# Editing a nanobody against a glutaredoxin domain

The surface this nanobody covers combines an exposed strand, nearby helices and short loops on a glutaredoxin domain-containing protein from Gammaproteobacteria. It offers backbone groups for hydrogen bonding and nonpolar side chains set among charged ones.

Target sequence: MSDITIYSRTPCGYCSLAKRLLKDRGLAFHEVDLTTQSNIERELVTRTGQRTVPQIFIGDRFIGGYTELALLIRDGRLTSMLAG

Starting nanobody: QVQLVESGGGSVQAGGSLRLSCAASGTPVSHLNIGWFRQAPGKEREGVAALNTIRDEPYYADSVKGRFTVSLDNAKNTVYLQMNSLKPEDTALYYCAAADNFSGPPFDEDRYKYWGQGTQVTVSA

Co-folded model of the target and the binder:
């Protein structure tokens, strides 16, 4: 399956934490910084229904934010979702 | 390649119970956002219950709160809708639906990519 993408803003504490979680596990990710990207931000909010960051994707699949990422890592589901 | 097959529908008297099953194939059901919808004759299809499997958070329509329970069996790759205290107005064709992302309102049909064929529930007075 696919790459991990994090939509973020600067400053954003939970964005930093999400990126740290992935880096600590050796997982690559793409970051899209929304701070000056209002068109992308608007499209993202329409797509996900959320205004907050981080917003995290596996390929086209929206997983949620920091809390969801942490849950998937804790119970081992992130690895299986990346594979499949 | 995700496929959903509902079962467990049937006829029951008011006050009775039924358990609907939704067997998933093609991916672990714990990787999917799950919804249950129903359509009564002459009515628009409506959301009944949903389960965010990442957060383990169920959602229910007001009309079924306290009577219906959604649950998950990972070993059987199956989602259940336990329907208690059934009423004639619960009579409908019930659909299992799934999304491979976890965005948006739980009962927004447009977010659900995979749909079962439906199983009929008939509740007689």
């Amino acid at each position: 399956m696919s790459d991990i993408t994090i939509y973020s803003r600067t400053p954003c504490g939970y964005c930093s934490l999400a990126k740290r979680l992935l880096k600590d596990r050796g997982l690559a990710f793409h970051e899209v910084d929304l701070t000056t990207q209002s068109n992308i931000e608007r499209e993202l909010v329409t797509r996900t229904g959320q205004r907050t960051v981080p917003q995290i994707f596996i390929g086209d699949r929206f997983i949620g934010g920091y809390t969801e990422l942490a849950l998937l890592i804790r119970d081992g589901r992130l690895t299986s979702m990346l594979a499949g | 390649q995700v496929q959903l097959v509902e079962s467990g529908g049937g006829s029951v008297q008011a006050g009775g119970s039924l358990r609907l099953s939704c067997a998933a194939s093609g991916t672990p059901v714990s990787h999917l956002n799950i919804g249950w919808f129903r359509q009564a004759p002459g009515k628009e299809r409506e959301g009944v219950a949903a389960l965010n499997t990442i957060r383990d958070e169920p959602y229910y329509a007001d009309s079924v709160k306290g009577r219906f329970t959604v649950s998950l069996d990972n070993a059987k790759n199956t989602v259940y809708l336990q329907m208690n205290s059934l009423k004639p107005e619960d009579t409908a064709l019930y659909y299992c639906a799934a999304a491979d992302n976890f965005s948006g309102p739980p009962f927004d049909e447009d977010r659900y990519k995979y749909w079962g064929q439906g199983t009929q529930v008939t509740v007689s007075a």

All structures and binding changes described here come from computational prediction, not measurement. Residues are numbered sequentially along each chain, without an antibody numbering scheme.

At the start, the binder's CDR1 loop meets target R61, R77, S80 and M81. CDR2 lies against target I63, E68, L72 and R77. CDR3 follows the target strand from R61 to I63 and reaches a helix end at R47 and T48. Each trial is compared with the reference, the best design so far, which is initially this nanobody.

## Trial 1: D100E and S103H

Together, D100E and S103H in CDR3 are expected to reduce affinity. Binder E100 touches target R61 but lacks the old backbone hydrogen bond, while H103 leaves target T48 and bonds to Q50. Binder N101 gains a hydrogen bond, but G104 and R111 lose theirs to target T48 and R47. The losses may outweigh the gains, though neither edit can be blamed alone.

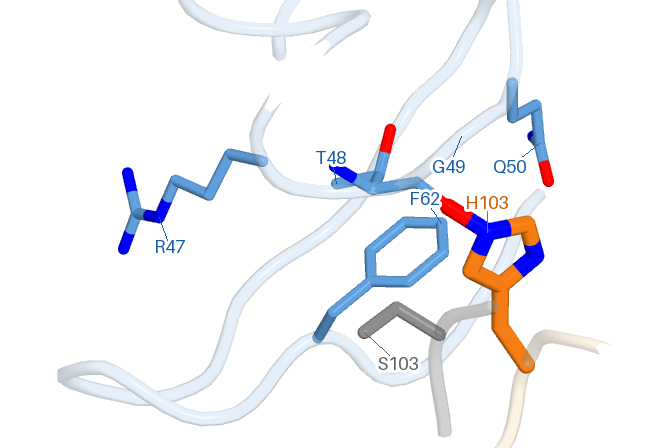
S103H near target T48, Q50 and F62, with the old side chain gray, the new one orange and target residues blue. In every panel, a dashed line is a polar contact in that particular model; the text counts only contacts that most of the models share.

## Trial 2: N101Q

With N101Q in CDR3, the modelled interface deteriorates. Asparagine rests against target R61 and F62, whereas glutamine keeps only F62. Binder H31 and I54 also lose backbone hydrogen bonds, suggesting that one extra methylene shifts how the other loops sit.

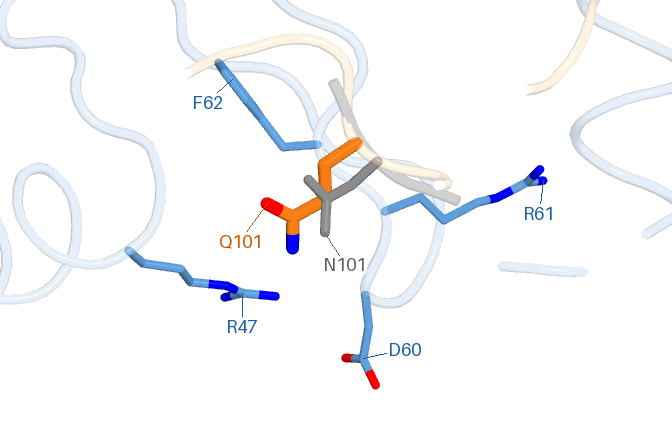
N101Q beside target D60, R61 and F62.

## Trial 3: D100W

D100W in CDR3 leaves predicted binding about the same, so the reference stands. Tryptophan lies against target R61 in place of a backbone hydrogen bond. Binder H31 loses contacts, while N101 and S103 gain bonds to the target backbone, and these changes plausibly cancel.

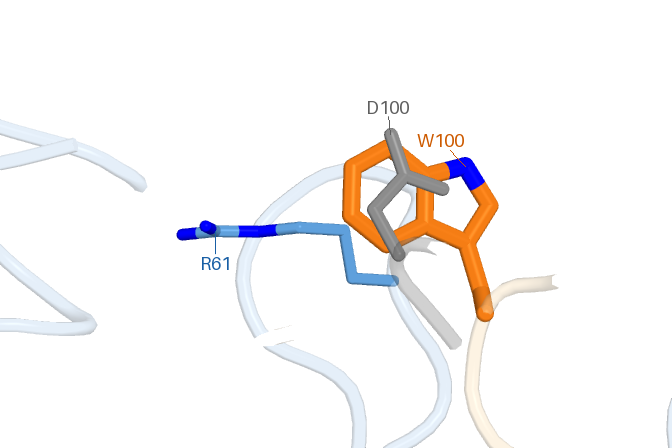
D100W next to target R61.

## Trial 4: I54R

The CDR2 variant I54R is predicted to bind far more weakly. Isoleucine nestles against target I63, E68 and L72, but with arginine the binder cannot be placed reliably. A long, charged side chain probably suits this largely nonpolar patch poorly.

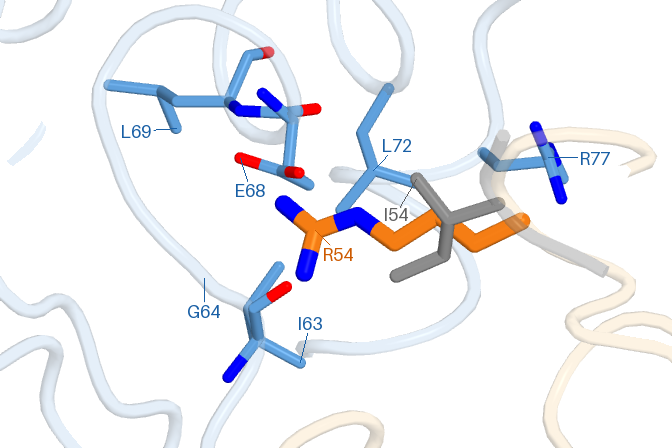
I54R laid onto the earlier design's pose, near target I63, E68 and L72.

## Trial 5: H31N and N101F

Pairing H31N in CDR1 with N101F in CDR3 makes the modelled interaction weaker. In the reference, binder H31 contacts target R61, S80 and M81, and N101 touches target R61 and F62. The variant's position is uncertain, so contacts cannot explain the loss or divide it between the edits.

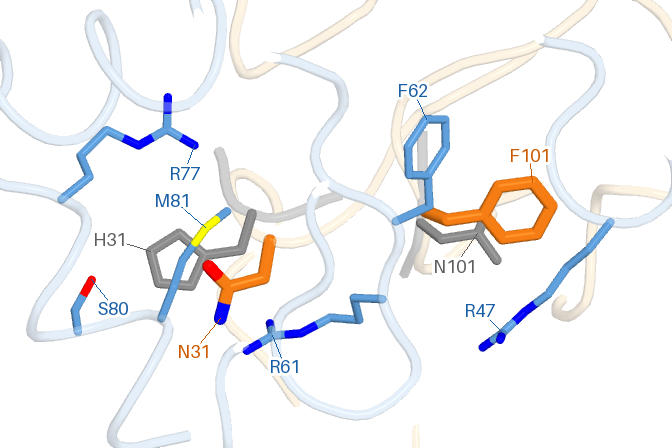
H31N and N101F with target R61, F62, S80 and M81.

## Trial 6: R55T

R55T in CDR2 is expected to reduce affinity sharply. Arginine forms a salt bridge with E68 on a target helix, which short, neutral threonine cannot replace. No dependable binding geometry emerges, and the missing charge pair is a likely cause.

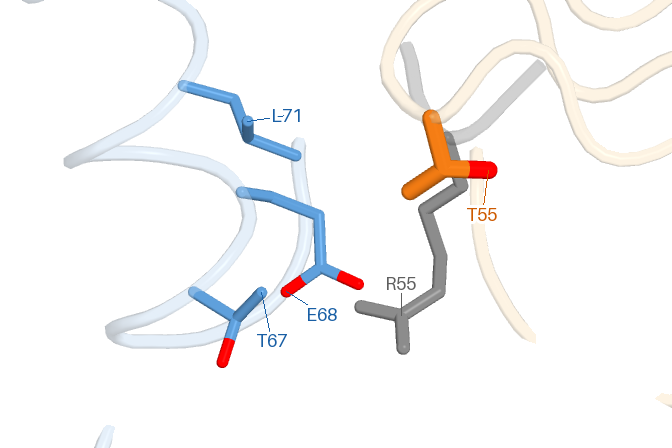
R55T near target T67, E68 and L71.

## Trial 7: R55N

With R55N, the modelled interface deteriorates severely, and the binder's placement is again unresolved. Asparagine can form hydrogen bonds, but polarity alone seems insufficient. Both substitutions suggest that target E68 calls for arginine's charge, reach or both.

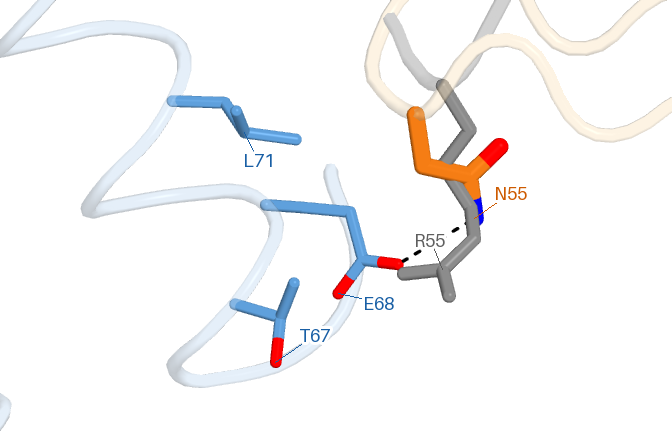
R55N near target T67, E68 and L71.

## Trial 8: G104R

G104R in CDR3 is expected to enhance affinity, and it enters the reference. Arginine preserves glycine's backbone-to-backbone hydrogen bond with target T48, while binder S103 loses contact with target F62. These contacts do not explain the gain, though replacing flexible glycine might steady the loop.

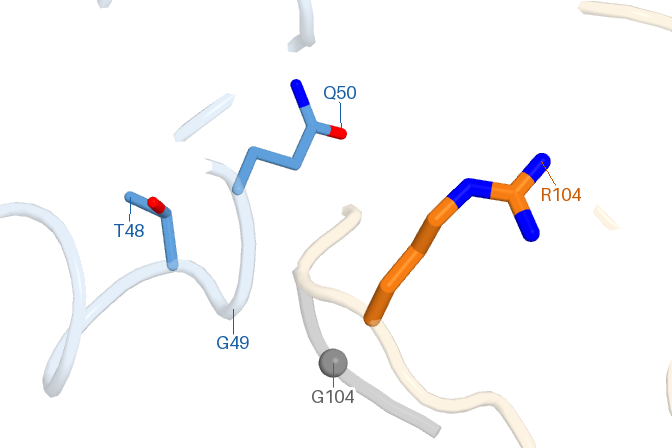
G104R beside target T48, G49 and Q50.

## Trial 9: N101Y

Adding N101Y makes the modelled interaction much weaker. Asparagine fits against target R61 and F62, whereas the tyrosine variant has no trustworthy bound arrangement. The ring may be too bulky for this spot beside the strand.

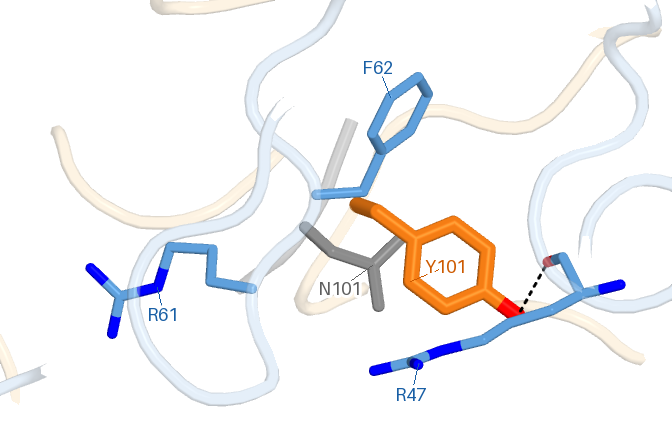
N101Y near target R47, R61 and F62.

## Trial 10: F102Y

With F102Y in CDR3, the binder is predicted to bind much more weakly. Both residues pair with the backbone of target F62 and lie against I63, but binder I54 loses its backbone hydrogen bond to target R77. So small a contact change hardly explains the drop; the added hydroxyl may be poorly accommodated in nonpolar surroundings.

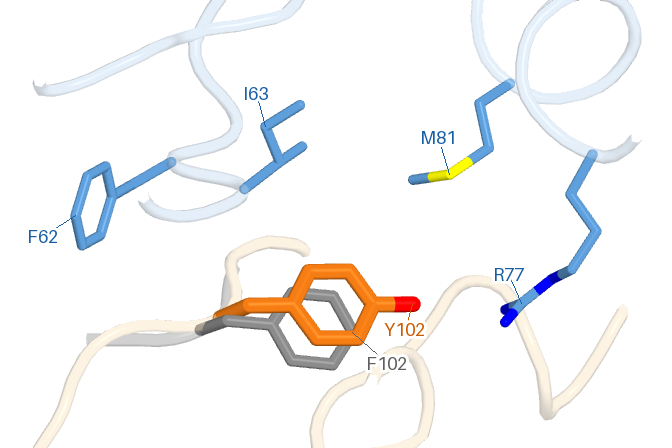
F102Y among target F62, I63, R77 and M81.

## Trial 11: N101S

N101S improves the modelled interface and joins G104R in the reference. Serine gives up asparagine's contact with target R61, stays against F62 and adds a hydrogen bond to the F62 backbone. A small polar residue seems able to approach the strand more closely.

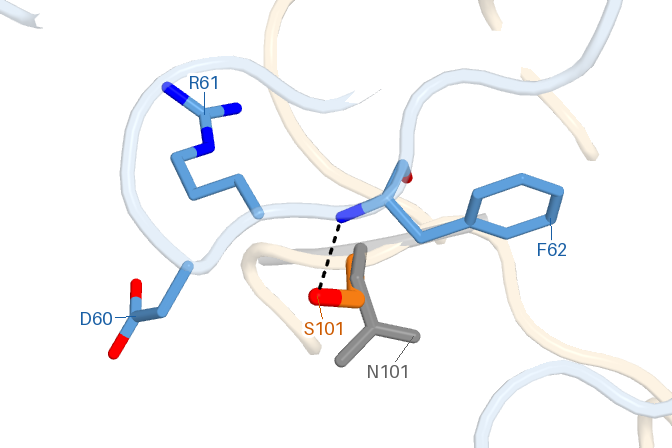
N101S beside target D60, R61 and F62.

## Trial 12: S101H

S101H is expected to reduce affinity greatly. Histidine regains contact with target R61 but loses serine's bond to the F62 backbone. Binder H31 and D100 also lose their backbone hydrogen bonds to target R61, as though the ring displaces its neighbours.

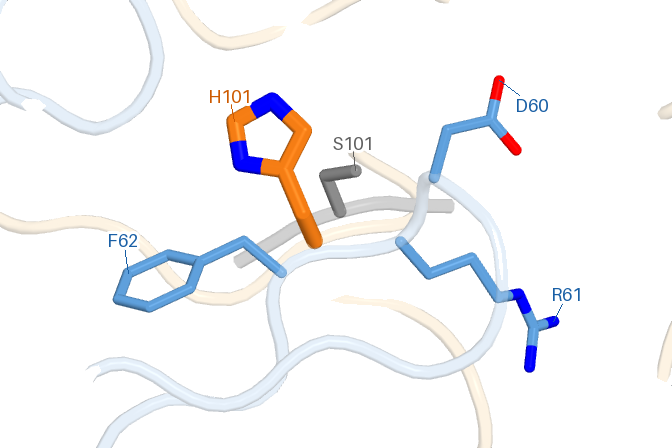
S101H beside target D60, R61 and F62.

## Trial 13: H31N

On its own, H31N leaves the modelled interaction far weaker. Asparagine retains target R61 and M81 but loses histidine's hydrogen bond and packing with S80. Binder I54 and S101 shed contacts too. The smaller, polar amide probably fills this site less well.

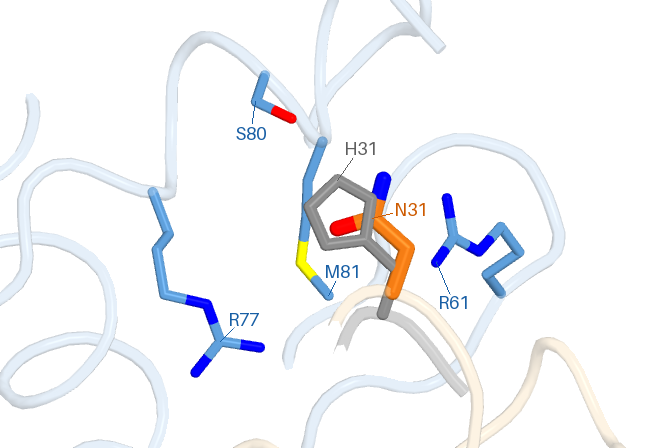
H31N near target R61, S80 and M81.

## Trial 14: D100Y

The modelled interface deteriorates markedly with D100Y. Tyrosine still touches target R61, but binder positions 100 and 31 both lose their backbone hydrogen bonds to it. Tryptophan lost these too without penalty, so neither bulk nor lost charge is a sufficient explanation. That edit, however, gained other bonds and was made on a different reference.

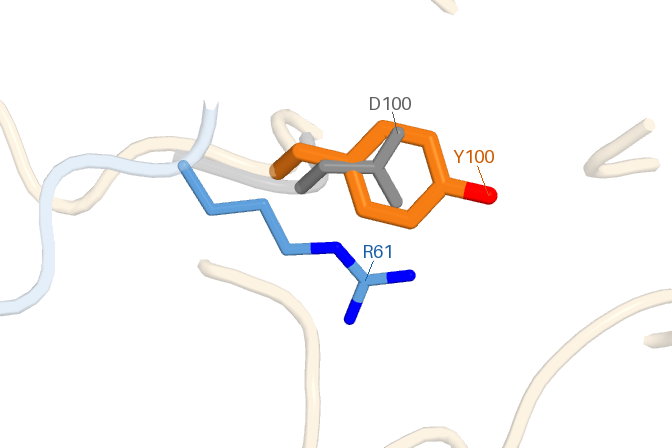
D100Y next to target R61.

## Trial 15: I54W

The I54W variant is predicted to bind far more weakly. In the reference, isoleucine fits among target I63, E68, L71 and L72, while tryptophan yields no reliable placement. Since tryptophan is also hydrophobic, size and shape appear to matter here.

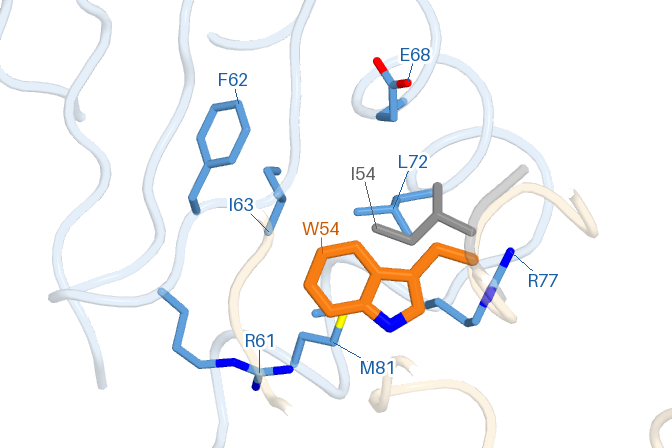
I54W laid onto the earlier design's pose, near target I63, E68 and L72.

## Trial 16: S30E and S101W

Combining S30E in CDR1 with S101W is expected to reduce affinity steeply. Binder E30 adds a salt bridge to target R77, but W101 lacks serine's bond to the target F62 backbone, and binder H31 and I54 lose contacts. Earlier results cast suspicion on the tryptophan, although this trial does not isolate it.

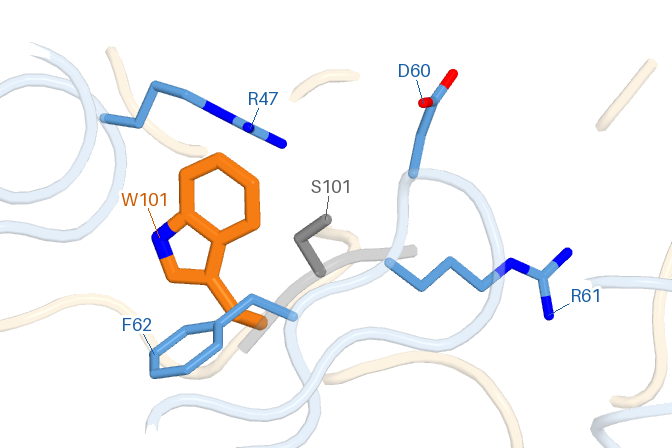
S101W near target D60, R61 and F62.

## Trial 17: H31L and E109A

With H31L in CDR1 and E109A in CDR3, the modelled interaction gets stronger, and both edits enter the reference. Leucine loses histidine's hydrogen bond to target S80, keeps the backbone bond to R61, and lies against R77 as well as S80 and M81. Binder position 109 makes no consistent target contact before or after. Better nonpolar packing is plausible, but an indirect effect of E109A cannot be excluded.

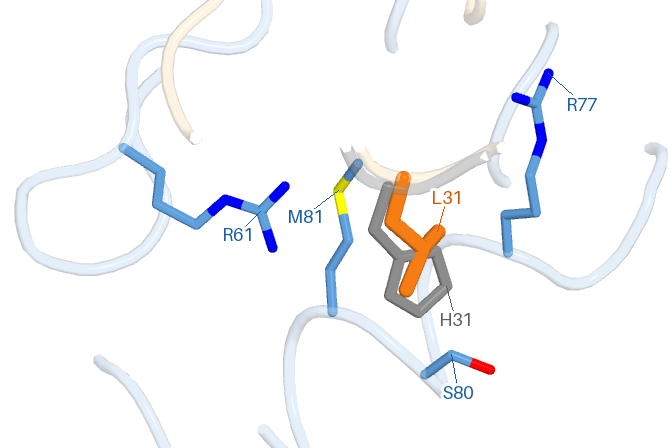
H31L among target R61, R77, S80 and M81.

## Trial 18: I54W

Repeated on the updated reference, I54W again makes the modelled interface deteriorate badly. Isoleucine's fit against target I63, E68, L71 and L72 gives way to an uncertain arrangement. The latest edits apparently make no room for the larger side chain.

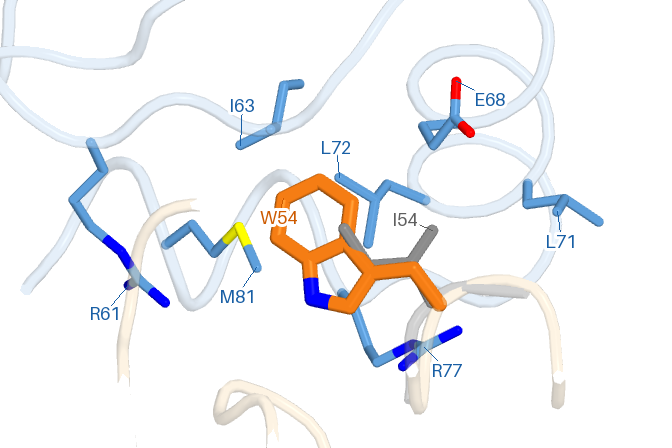
I54W laid onto the earlier design's pose, near target I63, E68, L71 and L72.

## Trial 19: S101V

S101V is expected to bring a large reduction in affinity. Serine now bonds to the backbone of target D60 and F62, while the valine variant cannot be positioned with confidence. Valine is fairly small, but it is branched and lacks a hydroxyl, suggesting that small size alone is not enough.

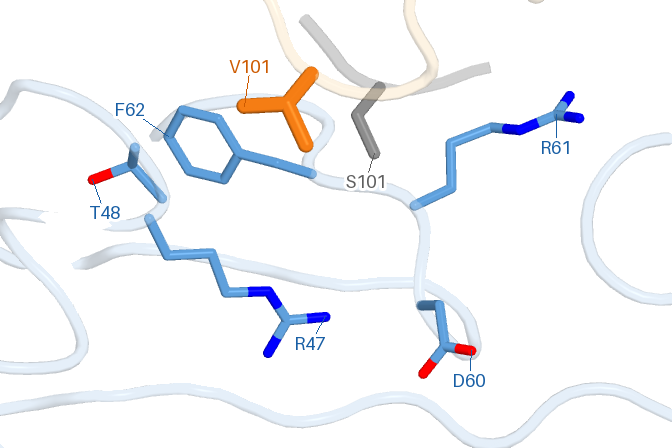
S101V beside target D60, R61 and F62.

## The design with H31L, N101S, G104R and E109A

The best design comes from trial 17 and carries these four edits. It is predicted to bind far more tightly than the starting nanobody, with a confidently modelled interface.

Final sequence: QVQLVESGGGSVQAGGSLRLSCAASGTPVSLLNIGWFRQAPGKEREGVAALNTIRDEPYYADSVKGRFTVSLDNAKNTVYLQMNSLKPEDTALYYCAAADSFSRPPFDADRYKYWGQGTQVTVSA

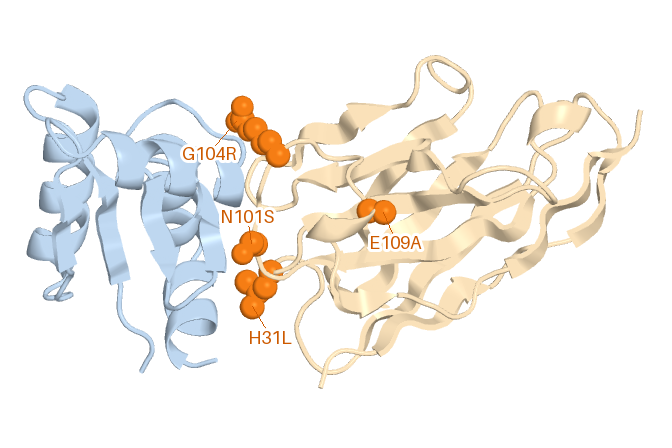
The final complex, with the target pale blue, the binder pale orange and the side chains that differ from the start shown as orange spheres.

## What this target wants from a binder

Along the target strand, the predictions favor a CDR3 that bonds closely to the backbone. Binder position 101 does best with small, polar serine, and 102 with phenylalanine against target I63. Aspartate is a sound choice at binder position 100, where replacements give mixed results. Beside target T48 and G49, arginine is preferred to glycine at binder position 104.

Against the helices, the predictions favor compact, hydrophobic isoleucine at binder position 54 and a long, positive arginine at 55 to pair with target E68. Leucine at binder position 31 appears to suit target R77, S80 and M81, though it is tested only alongside E109A.

The binder changes they discourage are larger or nonpolar residues at 101, an added hydroxyl at 102, bulky or charged residues at 54, short neutral residues at 55, and asparagine at 31.